Antibody Fv edits against a Sphingomonas phasin domain-containing protein

The target is a phasin domain-containing protein from Sphingomonas.

Target sequence: MTDDRNDMGRAAADAAQNATDRMRASGQHMLESGSTISTKILDQVESNTQEAFAAMRAAAQAKDLSQVMQIQSDYLRTQGQRSMEQAREIGQLIMQFGRASVSPGGGSDAA

Starting Fv, with heavy chain (HC) and light chain (LC) each numbered sequentially: VH: QVQLLESGAELARPGASVKLSCKASGYTFAIYDMQWVRQRPGQGLEWIGAIEPGDGGTRYSQKFKGKATLTADTSSSTASMQLSSLASEDSAVYYCARIESRHSYWGQGTSVTVSS VL: DIQMTQSPSSLSASLGGKVTITCKANQDINLLIAWYQHKPGKGPRLLIYYNNFLASGISSRFSGSGSGRDYSFSISNLEPEDAATYYCLQNRNDRITFGGGTKLEIK

A model of the two together, with the target as the first chain:
């Protein structure tokens, strides 16, 4: 019984250390992937905002409703395509870092 | 990373036909129009036409109707242009391009030389 | 079809200078104009879209202006890398037309 306590104490300490190591590795990957994904999203939002503003200013210079509709139609068609590509870019980054989080530097212990 | 990789240089005789190809990567090929543009030596850029790869719809410059035929194969992400009844004035560099109002991506160009 | 008349056809300017290129359409193109740079051996590069908006990564030394049928494009603080041929492009009706081009030389 006394020897079982010492063995359980060491096993608990080893388990705690392994959990700490896994948390540190996962935390570092999470910070890196979160920063990369956040930066990409901000770049996409900034680009979309500038392009939306460009389309609105172009439409404001139009002579009539037909010309406004032509500029808005061009913007919406191309923005729909671009939004699908932007979503794929973010999804690819999420999958890439999700794979890394499952197998970080301590990934052999990740089970 | 959008890339458009064009086929190699062509040498042809007058009256022949050639088929140029453009392999697309880095984007969803079927949902964007593919444009074709040429530049004759010492001349400016000329629009030839465009294809919608998803449904095969095509548009041609009036000058190139009957000269150029555009096709697309979505399974290989490849757009193609056939030039028929070649003449010396068809000697040029031919580009495939994804030309949108706010973005553009271009192939490296394919040289076609027509000589007797 | 819409025709674009670009001028001048060639231009020579000094480093650090400024040049202006014009395009006139034969009908209103409603600010749906772009400006391209083309160097030998490379594909054309988009500089400006919707008349006066810079494409991603393009220097503010490039600028555009105009409306209706009459448009201008300018390069300030000319650098050696600016030696190229420049084109206006209209895409108002899904049928692209290029201007005739302007070859810029830096002396």
């Amino acid at each position: 019984m006394t020897d079982d306590r010492n063995d359980m104490g060491r096993a608990a300490a080893d388990a705690a250390q392994n959990a700490t190591d896994r948390m540190r590795a996962s935390g570092q990957h999470m910070l890196e992937s979160g920063s990369t994904i956040s930066t990409k999203i901000l770049d996409q939002v900034e680009s979309n905002t500038q392009e939306a503003f460009a389309a609105m200013r172009a439409a404001a210079q139009a002579k009539d409703l037909s010309q406004v509709m032509q500029i808005q139609s061009d913007y919406l068609r191309t923005q729909g395509q671009r939004s699908m590509e932007q979503a794929r870019e973010i999804g690819q980054l999420i999958m890439q870092f999700g794979r890394a989080s499952v197998s970080p530097g301590g990934g052999s212990d990740a089970a | 990373q959008v890339q458009l990789l064009e086929s190699g240089a062509e040498l042809a005789r007058p009256g022949a036909s050639v088929k140029l190809s453009c392999k697309a990567s880095g984007y969803t090929f079927a949902i964007y129009d593919m444009q074709w543009v040429r530049q004759r030596p010492g001349q400016g850029l000329e629009w030839i036409g465009a294809i919608e790869p998803g449904d095969g719809g095509t548009r041609y410059s009036q000058k190139f109707k009957g000269k150029a035929t555009l096709t697309a194969d979505t399974s290989s992400s490849t757009a193609s242009m056939q030039l028929s009844s070649l003449a010396s004035e068809d000697s040029a560099v031919y580009y495939c391009a994804r030309i949108e109002s706010r973005h553009s991506y271009w192939g490296q160009g394919t040289s076609v030389t027509v000589s007797s | 079809d819409i025709q674009m008349t670009q001028s001048p056809s060639s231009l020579s300017a000094s480093l650090g200078g400024k040049v202006t290129i014009t395009c006139k359409a034969n009908q209103d193109i409603n600010l749906l104009i772009a400006w391209y740079q083309h160097k030998p051996g490379k594909g054309p590069r988009l500089l400006i879209y919707y008349n006066n908006f810079l494409a991603s990564g393009i220097s503010s030394r490039f600028s555009g202006s105009g409306s209706g049928r009459d448009y201008s494009f300018s390069i300030s603080n000319l650098e050696p890398e600016d030696a190229a041929t420049y084109y206006c492009l209209q895409n108002r009706n899904d049928r692209i037309t290029f201007g005739g081009g302007t070859k810029l030389e830096i002396k």

All structures and changes in binding described here are computational predictions, not laboratory measurements.

The first candidate combines HC I31F with LC L31P and is predicted to strengthen binding over the starting design, which has no reliable placement on the target. HC F31, in CDR-H1, rests against target M84 and E85, while LC P31, in CDR-L1, meets target I71. Both rings plausibly cover nonpolar helical surface, although their contributions cannot be separated here. This candidate becomes the reference, the running best against which edits are made and judged.

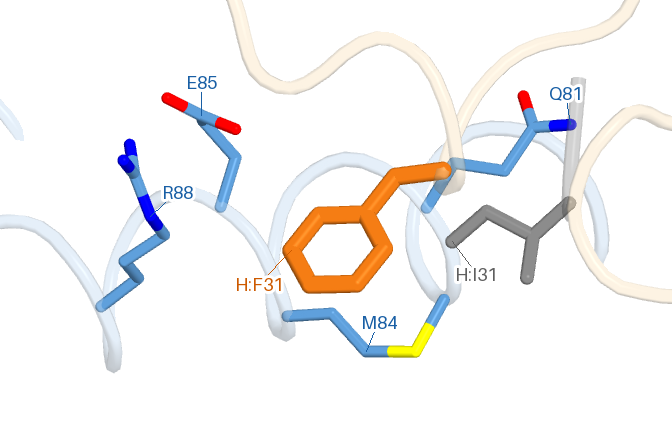
HC I31F is shown with target Q81, M84, E85 and R88, with the old side chain gray, the new one orange and target residues blue. Throughout, dashed lines are the polar contacts of just the one model drawn; only those that persist from model to model count as bonds in the text.

Pairing HC F31D with the reversion LC P31L is predicted to be very harmful. The Fv loses its defined placement, and with it the packing against target M84, E85 and I71. Aspartate probably suits neither the nonpolar M84 nor the acidic E85, but removing the proline may also matter.

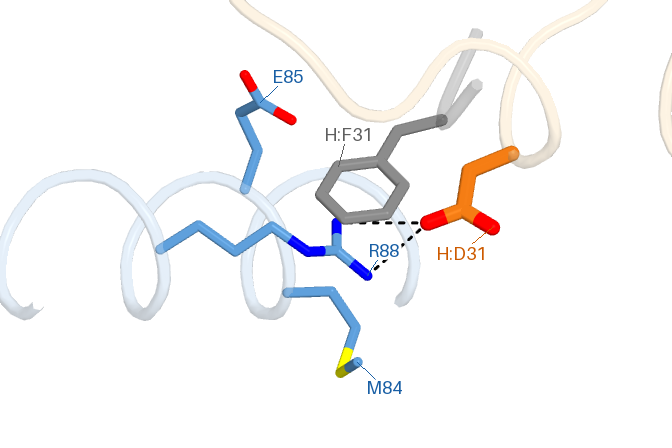
HC F31D is shown with target M84, E85 and R88.

HC R102H with LC P31H is predicted to weaken binding greatly. In the reference, HC R102 in CDR-H3 forms a salt bridge with target E51 and lies against A54, while LC P31 covers target I71. The candidate has no dependable binding mode. Histidine, shorter than arginine and mostly neutral, is unlikely to preserve the salt bridge, though neither edit is tested alone.

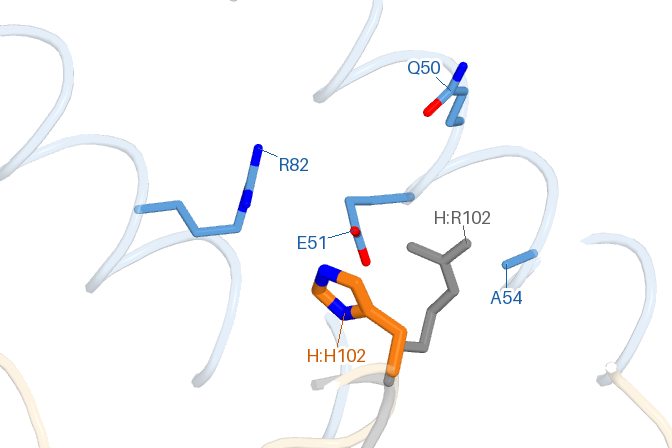
HC R102H is overlaid on the reference pose beside target Q50, E51, A54 and R82.

The single edit HC H103M is predicted to be harmful. This CDR-H3 histidine hydrogen-bonds to target E51, and with methionine the position of the Fv becomes uncertain. A methionine side chain cannot donate that bond, which suggests that E51 needs a polar partner here.

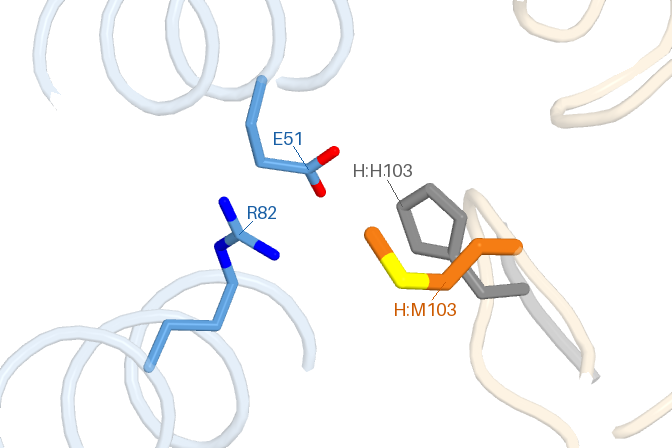
HC H103M is shown with target E51 and R82.

HC F31L, also made alone, is predicted to weaken binding. The packing of phenylalanine against target M84 and E85 gives way to a poorly defined complex. Because leucine is also nonpolar, the size or flat face of the aromatic ring appears to matter beyond hydrophobicity.

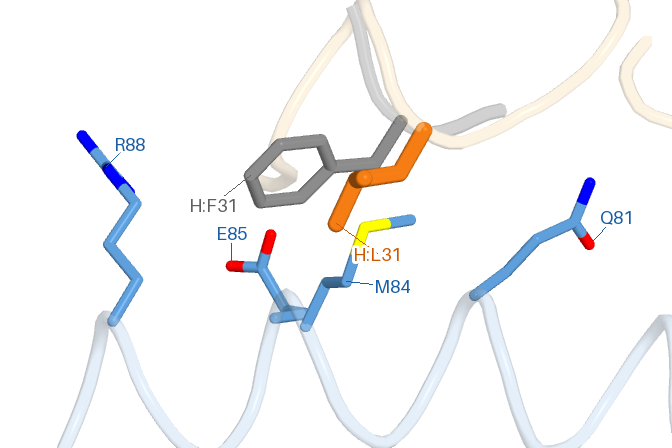
HC F31L is overlaid on the reference pose beside target Q81, M84, E85 and R88.

For LC Y49Q with LC R92K, the prediction is weaker binding. Framework residue LC Y49 lies against target A54 in the reference, and LC R92 in CDR-L3 hydrogen-bonds to target S66 and contacts Q70. The candidate cannot be placed reliably. Lysine keeps the charge, so the loss may reflect the missing guanidinium group, the missing aromatic ring, or both.

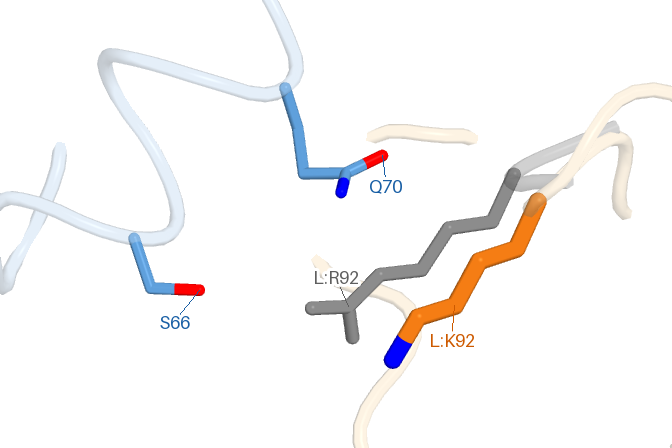
LC R92K is overlaid on the reference pose beside target S66 and Q70.

LC I29D, in CDR-L1, is predicted to strengthen binding greatly. The isoleucine has no consistent target contact, and the aspartate only grazes target S66 and Q70. The larger changes lie beside it: LC N30 gains a hydrogen bond to target D64 and a backbone hydrogen bond to Q70, and LC L32 gains packing against target Q67, while LC P31 leaves target I71. The benefit therefore seems indirect, perhaps a reseating of the loop. This candidate becomes the reference.

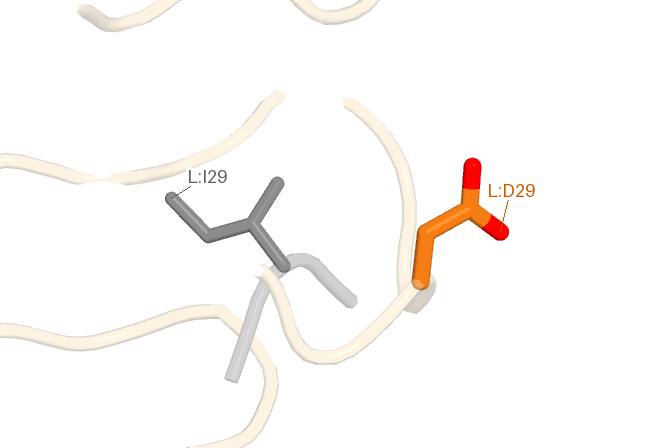
LC I29D is shown with the earlier binder overlaid on the new pose and no target residue near enough to draw.

Together, HC Y32N and LC F53H are predicted to be very harmful. HC position 32 loses its packing against target Q81, and LC position 53, in CDR-L2, exchanges target R57, A58 and Q61 for A54. The Fv shifts, bringing CDR-H3 against target Y75, Q79 and R82 while HC T28 and F31 lose contacts with target E85. The smaller, more polar side chains probably hold the original orientation less well.

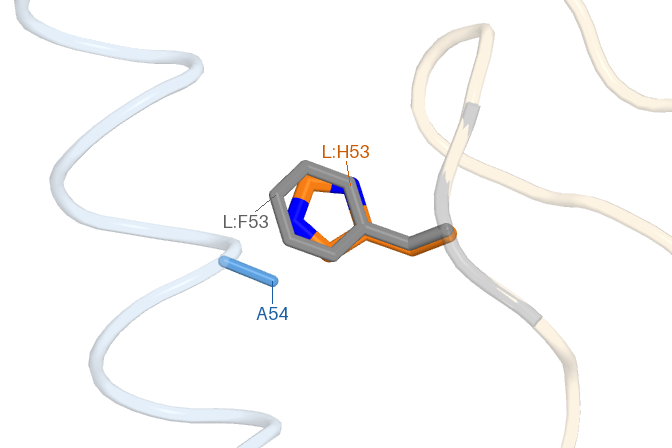
LC F53H is shown with target A54, with the earlier binder overlaid on the new pose.

A candidate carrying LC D29A and LC Y50W is predicted to weaken binding. In CDR-L2, tryptophan keeps the tyrosine's contacts with target A58, I71 and D74 and adds A54 and A55, while the alanine makes no lasting contact. LC P31 returns to target I71 and LC L32 reaches target D74, but the contacts gained with LC I29D disappear. That reversal points to the loss of aspartate, without excluding a cost from tryptophan.

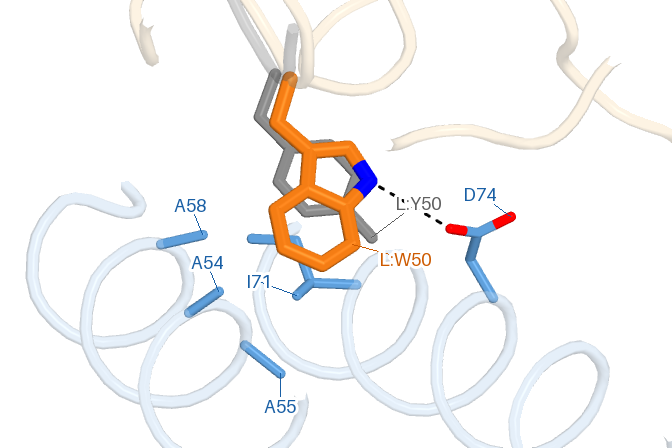
LC Y50W is shown with target A54, A55, A58, I71 and D74.

Much weaker binding is predicted for LC L32F with LC F53G. Phenylalanine touches the same target residues as leucine, Q67, Q70 and I71, whereas glycine gives up target R57, A58 and Q61. The hydrogen bond from LC N30 to target Q67 and the packing of LC Y50 against target I71 also go. Removing the CDR-L2 ring plausibly leaves helical surface uncovered and loosens the loop.

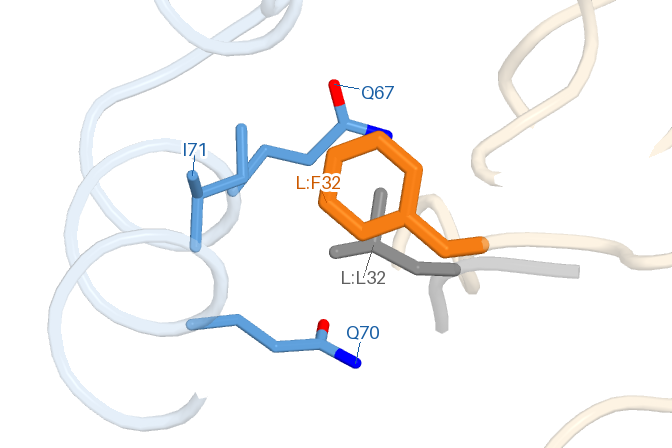
LC L32F is shown with target Q67, Q70 and I71.

On its own, LC L32S is predicted to be very harmful. Serine only brushes target Q67 and Q70 and no longer reaches I71, and target Q70 loses its contacts with the LC N30 backbone and LC R92. A small polar side chain appears unable to fill the space that leucine occupies or to support its neighbors.

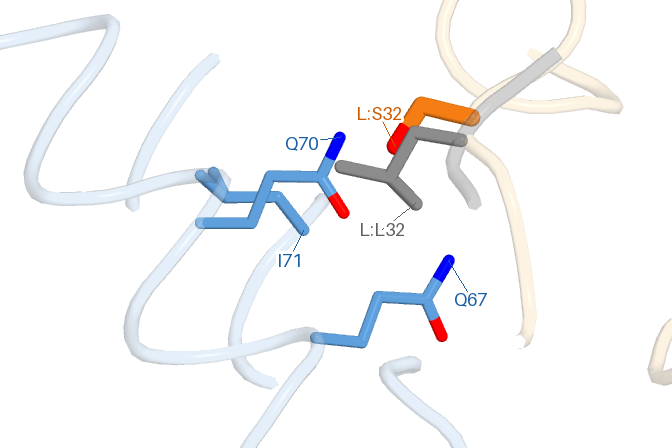
LC L32S is shown with target Q67, Q70 and I71.

Combining HC S101N with LC L32F is predicted to weaken binding. In CDR-H3, asparagine retains the serine's hydrogen bond to target D74 and adds packing there, and phenylalanine retains the leucine's partners. However, LC N30 now bonds to target Q67 through its backbone instead of its side chain, and target Q70 again loses LC N30 and R92. The added packing apparently does not offset these changes.

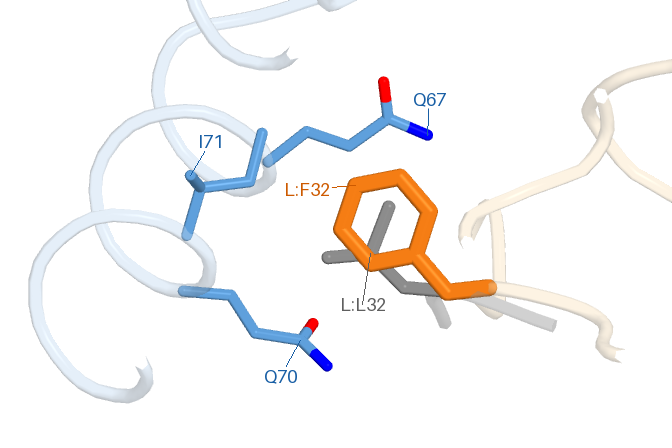
LC L32F is drawn beside target Q67, Q70 and I71.

LC L32F alone is predicted to be harmful. The ring still meets target Q67, Q70 and I71, but the same contacts of LC N30 and R92 with target Q70 are lost. Since serine also disrupts them, leucine's intermediate size and branched shape seem to fit best. By comparison with the paired candidates, LC F53G probably adds harm, while HC S101N has no evident effect.

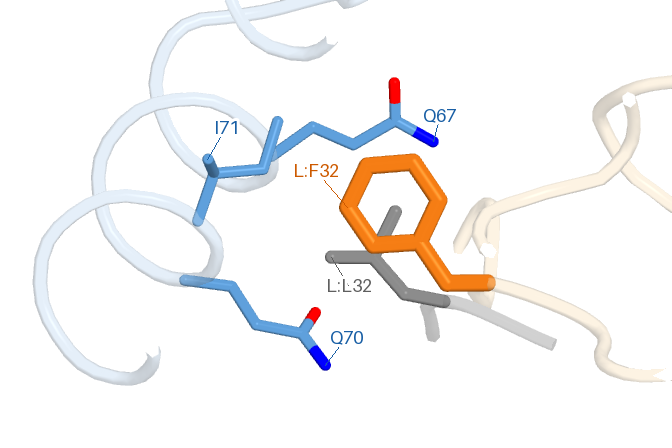
The single edit LC L32F is shown with target Q67, Q70 and I71.

The CDR-H1 edits HC Y27K and HC F31Q are predicted to weaken binding substantially. HC position 27 merely trades a glancing contact with target E85 for one with R88. Glutamine keeps target M84 but loses the phenylalanine's packing against E85 and R88. HC T28 also loses its backbone bond to target E85 and its contact with R88, and LC F53 leaves target R57. This fits a preference for a ring at HC position 31, although lysine near target R88 may contribute.

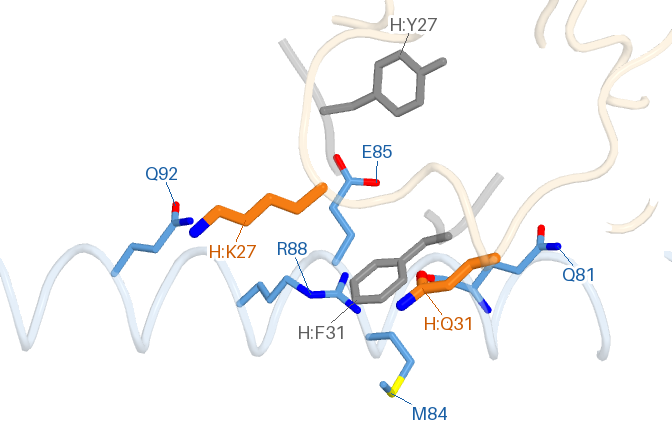
HC F31Q and HC Y27K are shown with target Q81, M84, E85, R88 and Q92.

HC F29L with LC N52E is predicted to be helpful. Neither residue at HC position 29 contacts the target consistently, and LC E52 only skims target Q61, as asparagine does, and K63. HC Y32 gains a hydrogen bond and packing with target E85, HC T28 trades a hydrogen bond there for packing, and HC R102 loses packing with target E51 but keeps the salt bridge. A subtle adjustment of CDR-H1 or attraction to target K63 could be responsible, but the contacts do not settle it. Both edits enter the reference.

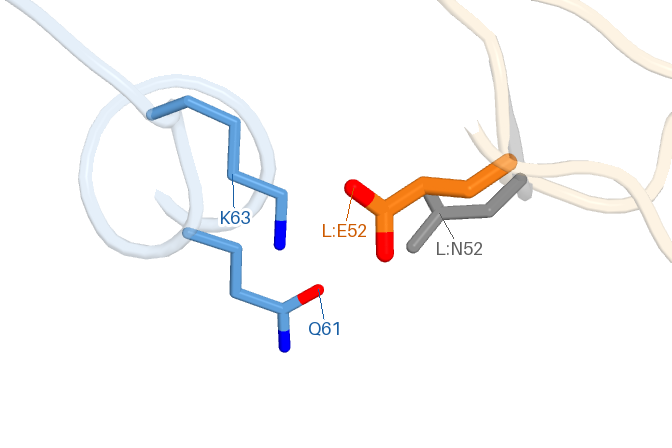
LC N52E is shown with target Q61 and K63.

LC N30Y with LC E52R is predicted to be harmless, leaving binding about the same. Tyrosine replaces the hydrogen bonds to target D64 and Q67 with packing and keeps the backbone bond to Q70. Arginine bonds to the backbone of target Q61 but brings positive charge near K63, and the hydrogen bond to target E85 passes from HC Y32 back to HC T28. Gains and losses may cancel, and the reference is retained.

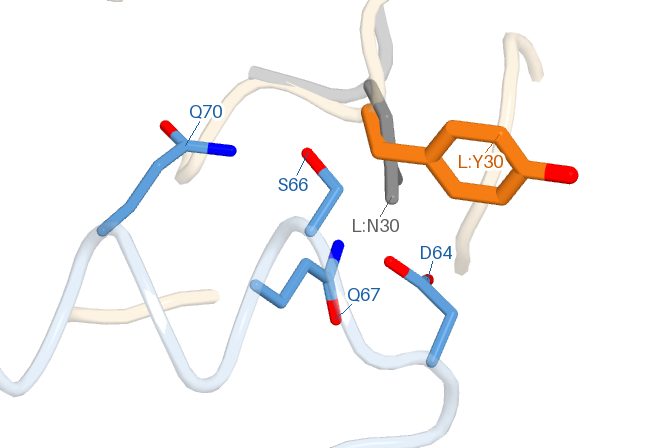
LC N30Y is shown with target D64, S66, Q67 and Q70.

The best design carries HC F29L, HC I31F, LC I29D, LC L31P and LC N52E. It has a confidently modelled interface and is predicted to bind far more strongly than the starting Fv.

Final sequence: VH: QVQLLESGAELARPGASVKLSCKASGYTLAFYDMQWVRQRPGQGLEWIGAIEPGDGGTRYSQKFKGKATLTADTSSSTASMQLSSLASEDSAVYYCARIESRHSYWGQGTSVTVSS VL: DIQMTQSPSSLSASLGGKVTITCKANQDDNPLIAWYQHKPGKGPRLLIYYNEFLASGISSRFSGSGSGRDYSFSISNLEPEDAATYYCLQNRNDRITFGGGTKLEIK

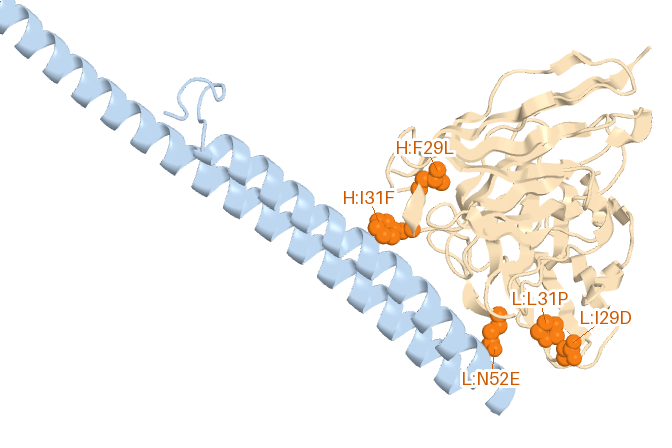
The whole final complex is shown with the target pale blue, the binder pale orange and side chains that differ from the start as orange spheres.

Against this largely helical site, the predictions favor well-fitted nonpolar side chains flanked by polar contacts. They favor phenylalanine at HC 31 against target M84, E85 and R88, and leucine at LC 32 against target Q67, Q70 and I71. On evidence from paired edits, they also favor keeping LC F53 over target A58 and Q61 and HC Y32 over target Q81 and E85. Aspartate is preferred at LC 29, apparently for its effect on neighboring contacts, whereas LC 30 and 52 tolerate at least one joint change.

The acidic target residues are best served, in these models, by positive charge and hydrogen-bond donors: HC R102 and H103 for target E51, and HC S101 and LC Y50 for target D74. HC D33 and LC D94 form salt bridges with target R77, though no edit tests them. The predictions argue against replacing the ring at HC 31, shrinking LC 53, putting serine or phenylalanine at LC 32, and removing the polar partners of target E51. They also give little support to adding local packing when nearby CDR-L1 hydrogen bonds to target Q70 are lost in the same candidate.